Target, an XRE family transcriptional regulator: MVKATSITNSIRGLRFEHGEMTQADLARQVGVTRQTIIAIEQGRYSPSLEVAFQIARVFNRPLDEVFQYPAGPTPPASPAPPTPGGRS

Starting binder, an antibody Fv with heavy and light variable domains: VH: EVQLVQSGAEVKKPGASVKVSCKASGYTFTDYLMYWVRQAPGQGLEWIGEILIEIGATNFNEKFKSRATLTVDTSTSTAYLELSSLRSEDTAVYYCARGFDDEYWGQGTLVTVSS VL: DIQMTQSPSSLSASVGDRVTITCKASQNIEKELAWFQQKPGKAPKGLIRSGEIYNSGVPSRFSGSGSGTDFTLTISSLQPEDFATYYCQQQGSSRSTFGQGTKVEIK

The antibody sits on a site built mainly from a target helix and the loops at either end. The helix presents Arg34, Gln35, Thr36, Ile38, Ala39 and Gln42. Val32 and Thr33 lead into it, Arg44 and Tyr45 follow it, and Arg12 joins the site from another helix. The heavy chain covers most of this surface, while the light chain lies toward target Arg12, Gln42 and Arg44. Residues are numbered sequentially along each chain, without an antibody numbering scheme.

All structures and binding changes described here come from computation, and none has been measured in the lab. Each trial mutates the best design so far, called the template, and is compared with it.

## Trial 1: heavy G99S/D101E

Both mutations fall in CDR-H3. Heavy Gly99 makes a backbone hydrogen bond to target Gln35, and heavy Asp101 forms a salt bridge with target Arg34. In this binder, G99S/D101E reduces predicted binding, so the starting design remains the template.

The variant cannot be placed reliably on the target, which leaves its contacts unknown. Serine may restrict a backbone shape that glycine allows, or the longer glutamate may misplace the charge. With both changed together, neither can be singled out.

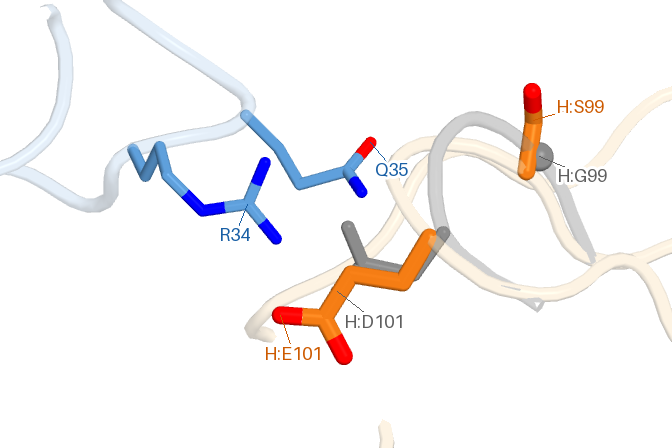
Heavy G99S/D101E laid onto the template's pose near target Arg34 and Gln35, with old side chains in gray, new ones in orange and target residues in blue. Only one of the repeated predictions is pictured each time, with dashes for its possible hydrogen bonds; the description keeps to bonds found in a majority of the models.

## Trial 2: heavy Y32D/L33Y

In CDR-H1, heavy Tyr32 packs against target Gln35, while heavy Leu33 only grazes target Gln35, Arg44 and Tyr45. Compared with the template, Y32D/L33Y produces looser predicted binding and is dropped.

No dependable binding mode emerges. Aspartate removes the aromatic face that lay against the glutamine, and tyrosine adds bulk where there may be little room. Either could account for the loss.

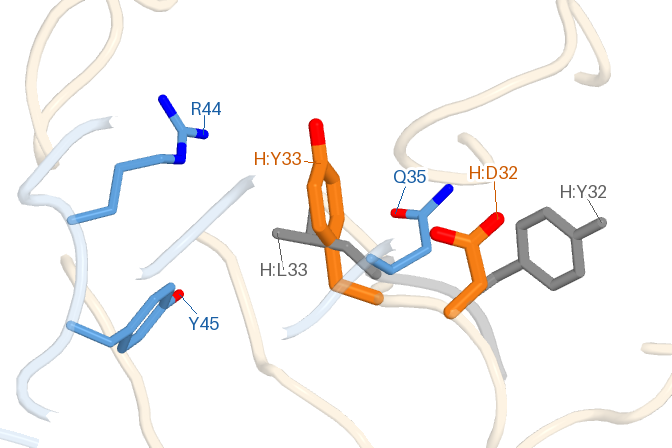
Heavy Y32D/L33Y laid onto the template's pose, with target Gln35, Arg44 and Tyr45.

## Trial 3: heavy E50D/L52V

Heavy Glu50, in CDR-H2, forms a salt bridge with target Arg44 and both hydrogen bonds to and packs against target Tyr45. Nearby, heavy Leu52 rests on target Gln35, Thr36 and Tyr45. Scoring E50D/L52V suggests poorer binding to the target, and the template stays as it is.

The model is unsure how this variant sits. Each mutation keeps the chemical class but shortens the side chain by a carbon, so one or both may fall short of their partners. Even conservative substitutions change reach.

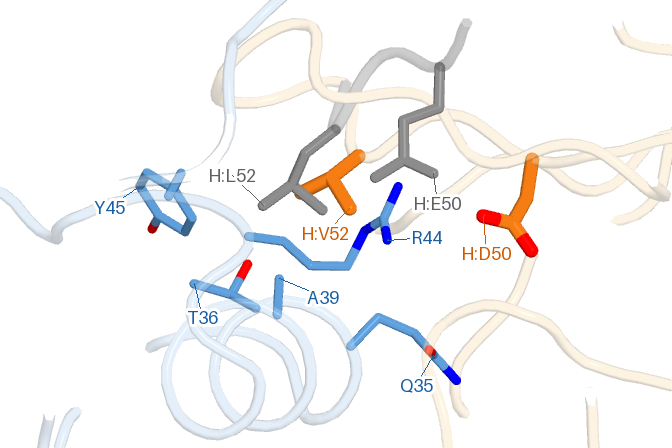
Heavy E50D/L52V with target Gln35, Thr36, Ala39, Arg44 and Tyr45.

## Trial 4: light S94A

Light Ser94, in CDR-L3, packs against target Ala4 and Arg44. In this binder, S94A leaves predicted binding about the same, and it is not adopted here.

Alanine touches the same target residues. The serine has no hydrogen bond to the target to lose, which probably explains why its hydroxyl is dispensable.

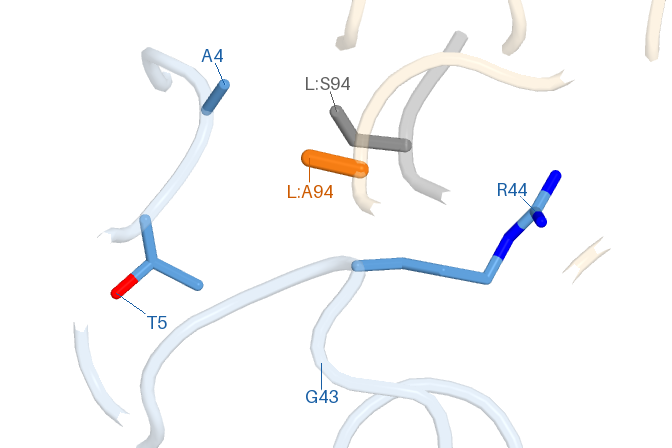
Light S94A with target Ala4, Thr5, Gly43 and Arg44.

## Trial 5: heavy L52S

This trial changes only heavy Leu52, which lies against target Gln35, Thr36 and Tyr45. Relative to the template, L52S gives looser modelled binding, so leucine stays.

The variant has no well-defined position on the target, and this time the loss belongs to a single mutation. Leucine seems to fill the space between the target's helix and its tyrosine ring, which a small, polar serine would leave partly empty.

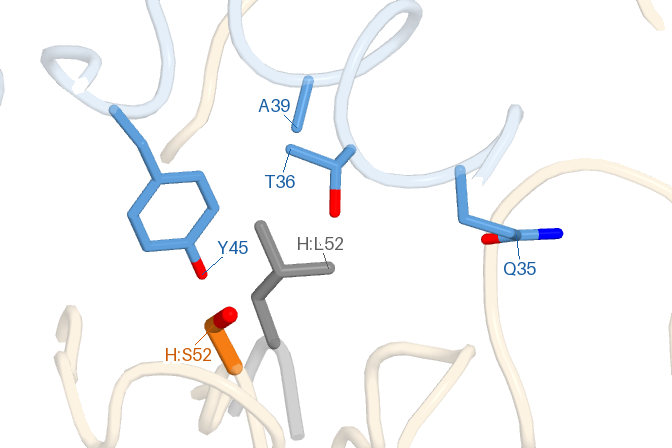
Heavy L52S laid onto the template's pose, with target Gln35, Thr36, Ala39 and Tyr45.

## Trial 6: heavy Y32H/E50Q/L52M

Heavy Tyr32 packs on target Gln35, heavy Glu50 engages target Arg44 and Tyr45, and heavy Leu52 touches target Gln35, Thr36 and Tyr45. Scoring Y32H/E50Q/L52M suggests poorer binding, and all three mutations are discarded.

The predicted complex is too uncertain to read. Glutamine keeps glutamate's length but cannot form a salt bridge, histidine offers a smaller ring, and methionine trades leucine's branched shape for a flexible chain. The trial cannot show which matters most.

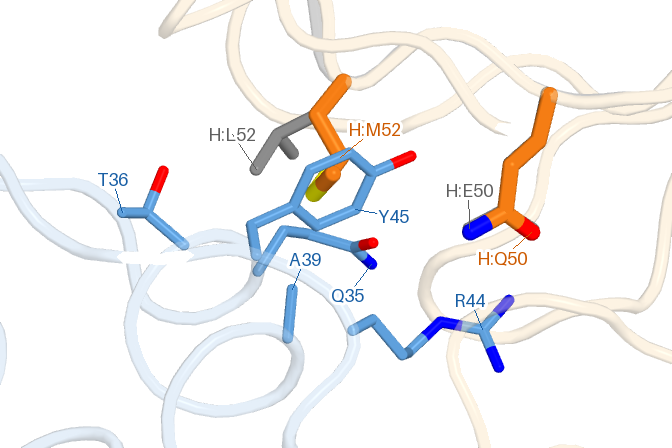
Heavy E50Q and L52M laid onto the template's pose, with target Gln35, Thr36, Ala39, Arg44 and Tyr45.

## Trial 7: heavy F100L

Heavy Phe100, in CDR-H3, packs against target Gln35, Ile38 and Arg44. In this binder, F100L boosts predicted binding, and the variant becomes the template.

Leu100 keeps the contacts with target Ile38 and Arg44 and now touches Ala39 in place of Gln35. Heavy Leu52 also loses its packing on target Gln35 in this model. A compact aliphatic side chain probably settles against the small nonpolar patch of Ile38 and Ala39 more easily than a rigid ring does.

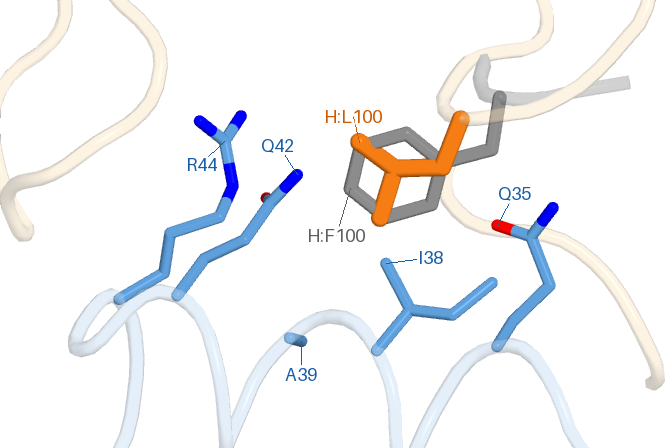
Heavy F100L with target Gln35, Ile38, Ala39, Gln42 and Arg44.

## Trial 8: heavy A57S

Heavy Ala57, in CDR-H2, lies against target Tyr45. Set beside the template, A57S produces roughly equivalent predicted binding, so this template keeps alanine.

Serine packs on the same ring and forms no new hydrogen bond with the target. The added hydroxyl appears to be tolerated without contributing much.

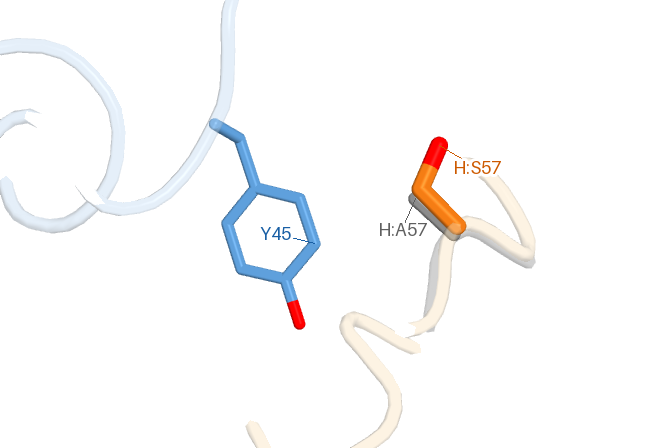
Heavy A57S beside target Tyr45.

## Trial 9: light G92D

Light Gly92, in CDR-L3, makes only glancing contact with target Gln42. Scoring G92D suggests poorer binding to the target, and glycine is retained.

The variant's placement is unreliable, so the cause can only be inferred. Aspartate may crowd a close approach to the target or disturb a loop shape that depends on glycine. A residue with little direct contact is not necessarily free to change.

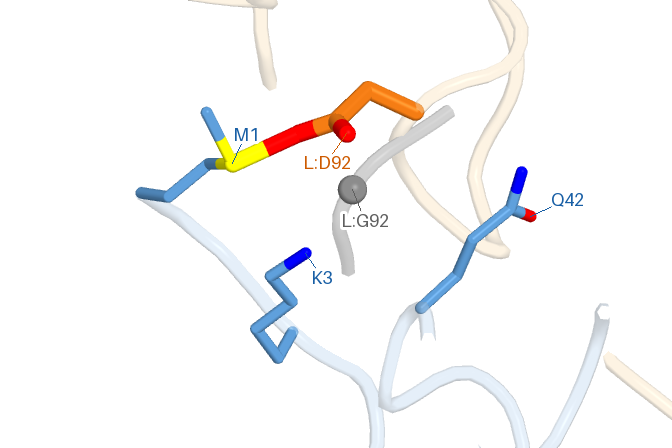
Light G92D with target Met1, Lys3 and Gln42.

## Trial 10: heavy I55F and light E32D

Heavy Ile55, in CDR-H2, has no consistent contact with the target. Light Glu32, in CDR-L1, hydrogen bonds to and packs against target Gln42. Together, I55F/E32D boosts the binder's predicted binding, and both mutations enter the template.

Heavy Phe55 now packs on target Thr36. Light Asp32 still lies against target Gln42, though without the hydrogen bond, and forms a salt bridge with target Arg12, as does light Glu30. Both acidic positions paired with that arginine in the starting design, so these bridges are regained. The larger ring may extend the packed surface while the shorter acid positions its charge better, but their contributions cannot be separated.

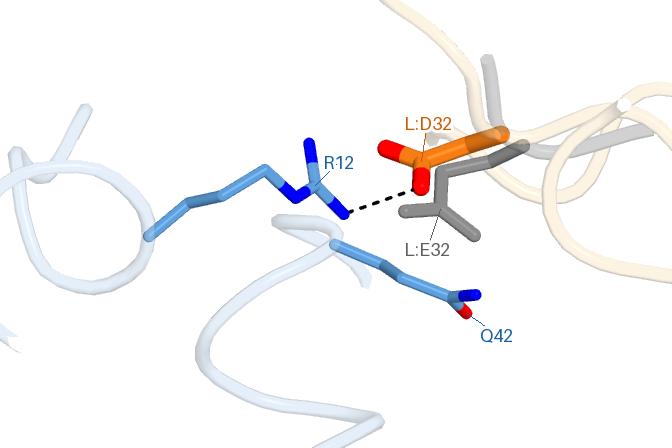
Light E32D with target Arg12 and Gln42.

## Trial 11: heavy Y32W and light G51A/S94A

Heavy Tyr32 packs on target Gln35, light Gly51 in CDR-L2 has no regular target contact, and light Ser94 touches target Ala4 and Arg44. Compared with the template, Y32W/G51A/S94A produces tighter predicted binding, and all three are carried forward.

Heavy Trp32 stays on target Gln35, light Ala51 still has no steady contact, and light Ala94 touches only target Arg44. Heavy Leu100 gains a backbone hydrogen bond to target Gln35 and shifts its packing from Gln35 to Arg44, while heavy Leu33 loses a backbone hydrogen bond to Gln35. Such fine details vary from one model to the next.

Tryptophan's broader face is a plausible source of the gain, since S94A alone was neutral earlier. An indirect effect of G51A, or of the combination, remains possible.

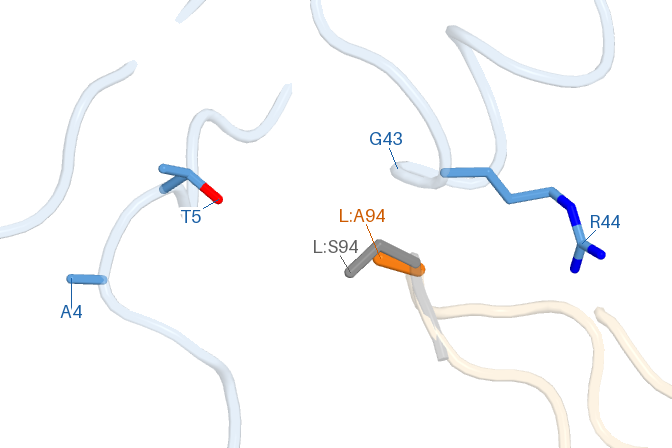
Light S94A with target Ala4, Thr5, Gly43 and Arg44.

## Trial 12: heavy T30S

Heavy Thr30, in CDR-H1, just brushes target Thr33. Scoring T30S suggests essentially unchanged binding, and the template keeps threonine.

Serine makes no lasting contact with the target, and heavy Leu33 picks up packing on target Tyr45. The lost methyl group sits at the rim of the interface, where it probably contributes little.

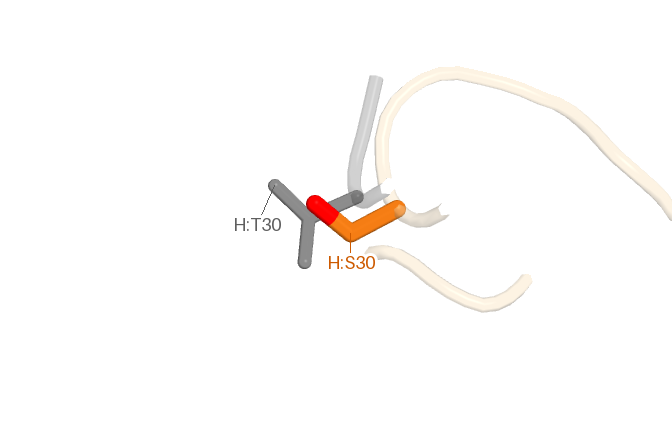
Heavy T30S, with no target residue close enough to be drawn.

## Trial 13: heavy E50G/D101Y

Heavy Glu50 pairs with target Arg44 and also contacts Tyr45, while heavy Asp101 pairs with target Arg34. In this binder, E50G/D101Y sharply reduces predicted binding and is rejected.

The model finds no convincing arrangement for the complex. Neither replacement is charged, so the loss of both salt bridges is a likely cause, perhaps compounded by a gap at heavy 50 and extra bulk at heavy 101. Neither position has been mutated alone, so their separate importance is unknown.

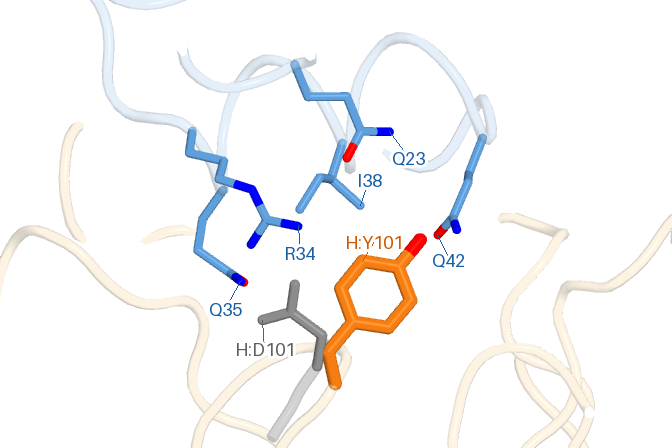
Heavy D101Y with target Gln23, Arg34, Gln35, Ile38 and Gln42.

## Trial 14: heavy A57S

Heavy Ala57 still packs on target Tyr45, but the template has acquired several mutations since trial 8, including nearby heavy Phe55. Against this template, A57S produces tighter predicted binding and is kept.

Ser57 touches the same tyrosine, and the changes occur around it. Heavy Phe55 gains packing on target Tyr45, while heavy Glu50 and Asn59 lose theirs and Glu50 also gives up its hydrogen bond to that residue. These shifts do not clearly explain the gain, though serine may help the loop bring Phe55 onto the ring. A mutation that is neutral in one background can be worth testing in another.

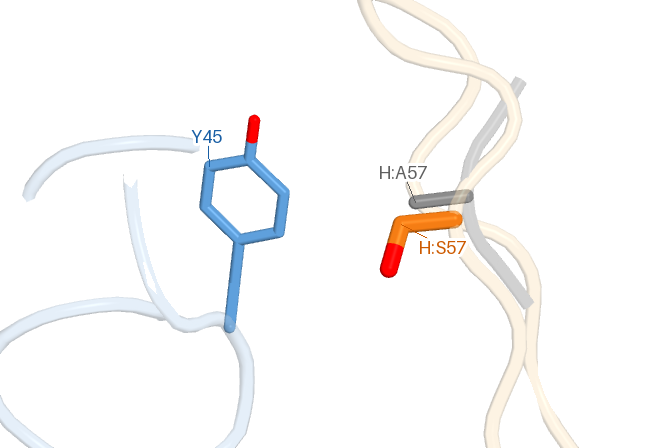
Heavy A57S next to target Tyr45.

## Trial 15: heavy T30I/L52R

Heavy Thr30 lightly touches target Thr33, and heavy Leu52 packs against target Gln35, Thr36 and Tyr45. Scoring T30I/L52R suggests much poorer binding to the target, so the template is unchanged.

No trustworthy binding mode is found. Arginine at the closely packed position 52 is the stronger suspect, because position 30 is peripheral and tolerated serine. This pair alone cannot clear the isoleucine, however.

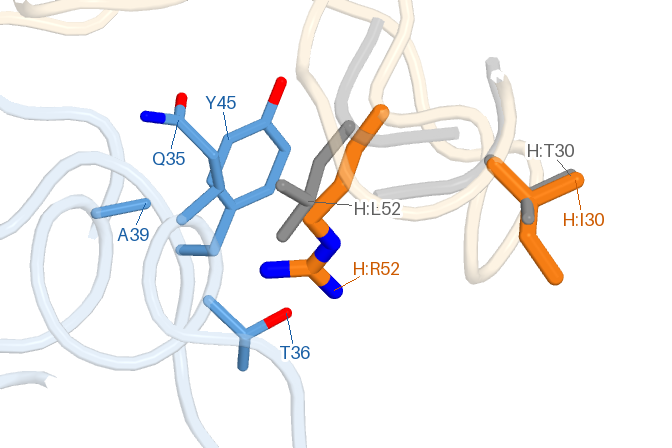
Heavy T30I/L52R with target Gln35, Thr36, Ala39 and Tyr45.

## Trial 16: heavy L52R

Here heavy Leu52, with its contacts to target Gln35, Thr36 and Tyr45, is replaced while heavy Thr30 stays. In this binder, L52R greatly reduces predicted binding and is discarded.

The variant again lacks a reliable placement, and arginine alone is enough to explain the previous result. It probably forces a long, charged side chain into a snug space on an already arginine-rich surface. Serine also fared worse, as did combinations containing valine or methionine, which is consistent with a preference for leucine's size, shape and nonpolar character.

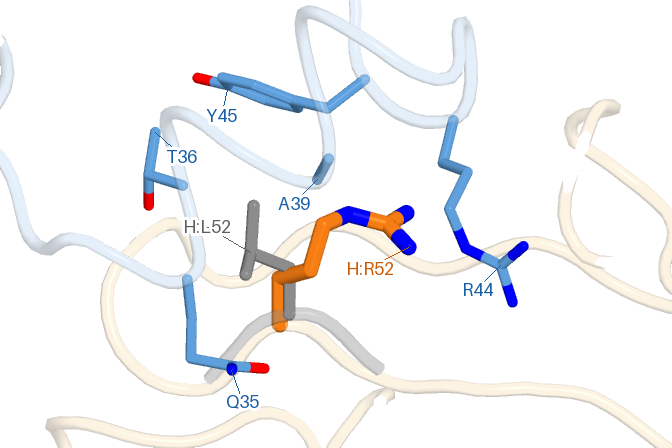
Heavy L52R laid onto the template's pose, with target Gln35, Thr36, Ala39, Arg44 and Tyr45.

## Trial 17: light S93L

Light Ser93, in CDR-L3, makes a backbone hydrogen bond to target Arg44. Compared with the template, S93L produces looser predicted binding, so serine stays.

Leu93 instead forms a hydrogen bond between its backbone and that of target Gln42, and heavy Phe55 loses its packing on target Tyr45. The bulkier side chain may shift the loop and unsettle the fit farther away. Even a contact made through the backbone can depend on the side chain attached to it.

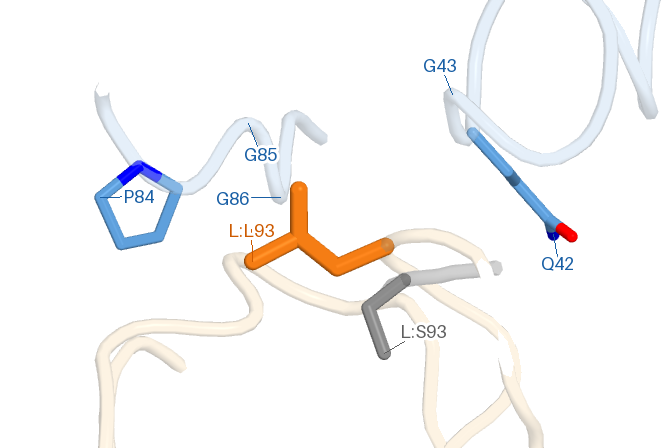
Light S93L with target Gln42, Gly43, Pro84, Gly85 and Gly86.

## The resulting design and what the target favors

The best design is the template from trial 14: VH: EVQLVQSGAEVKKPGASVKVSCKASGYTFTDWLMYWVRQAPGQGLEWIGEILIEFGSTNFNEKFKSRATLTVDTSTSTAYLELSSLRSEDTAVYYCARGLDDEYWGQGTLVTVSS VL: DIQMTQSPSSLSASVGDRVTITCKASQNIEKDLAWFQQKPGKAPKGLIRSAEIYNSGVPSRFSGSGSGTDFTLTISSLQPEDFATYYCQQQGSARSTFGQGTKVEIK

It carries heavy Y32W/I55F/A57S/F100L and light E32D/G51A/S94A. Its predicted binding is far better than that of the starting design, and its interface is modelled with confidence.

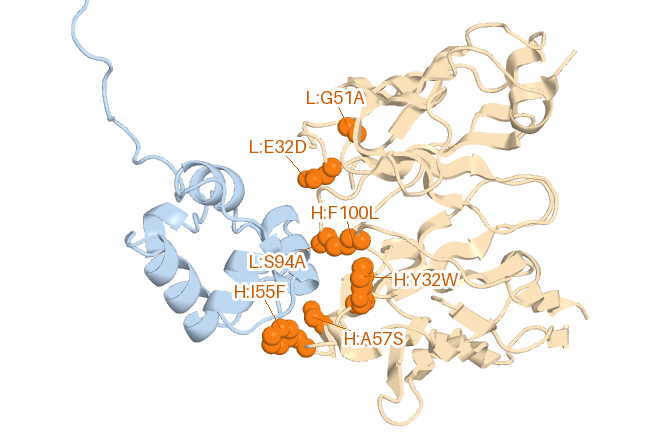
The whole final complex, with the target in pale blue, the binder in pale orange and the side chains that differ from the start as orange spheres.

The predictions favor a binder that meets the target's arginines with acidic side chains: heavy Glu50 for Arg44, heavy Asp101 for Arg34, and light Glu30 and Asp32 for Arg12. Polar contacts complete this frame. Heavy Glu54 hydrogen bonds to target Thr33 and Thr36, and heavy Asn59 and the backbones of light Gln91 and Ser93 hold target Arg44. Glu54, Asn59, Gln91 and light Glu30 were never mutated, so their roles rest on the modelled structure.

Within that frame, the predictions favor well-fitted nonpolar side chains. Leucine suits heavy 52, against target Gln35, Thr36 and Tyr45, and heavy 100, against target Ile38, Ala39 and Arg44. Aromatic rings fit at heavy 32, on target Gln35, and at heavy 55, on target Val32, Thr36 and Tyr45, although both tryptophan and phenylalanine arrived alongside other mutations. With these in place, serine is preferred to alanine at heavy 57. Heavy 30 and light 94 tolerate the small swaps tried.

The predictions argue against replacing heavy Leu52, above all with arginine, and against removing the heavy 50 and 101 acids together. They also disfavor aspartate at light 92 and leucine at light 93, where small residues appear to keep CDR-L3 seated beside target Gln42 and Arg44.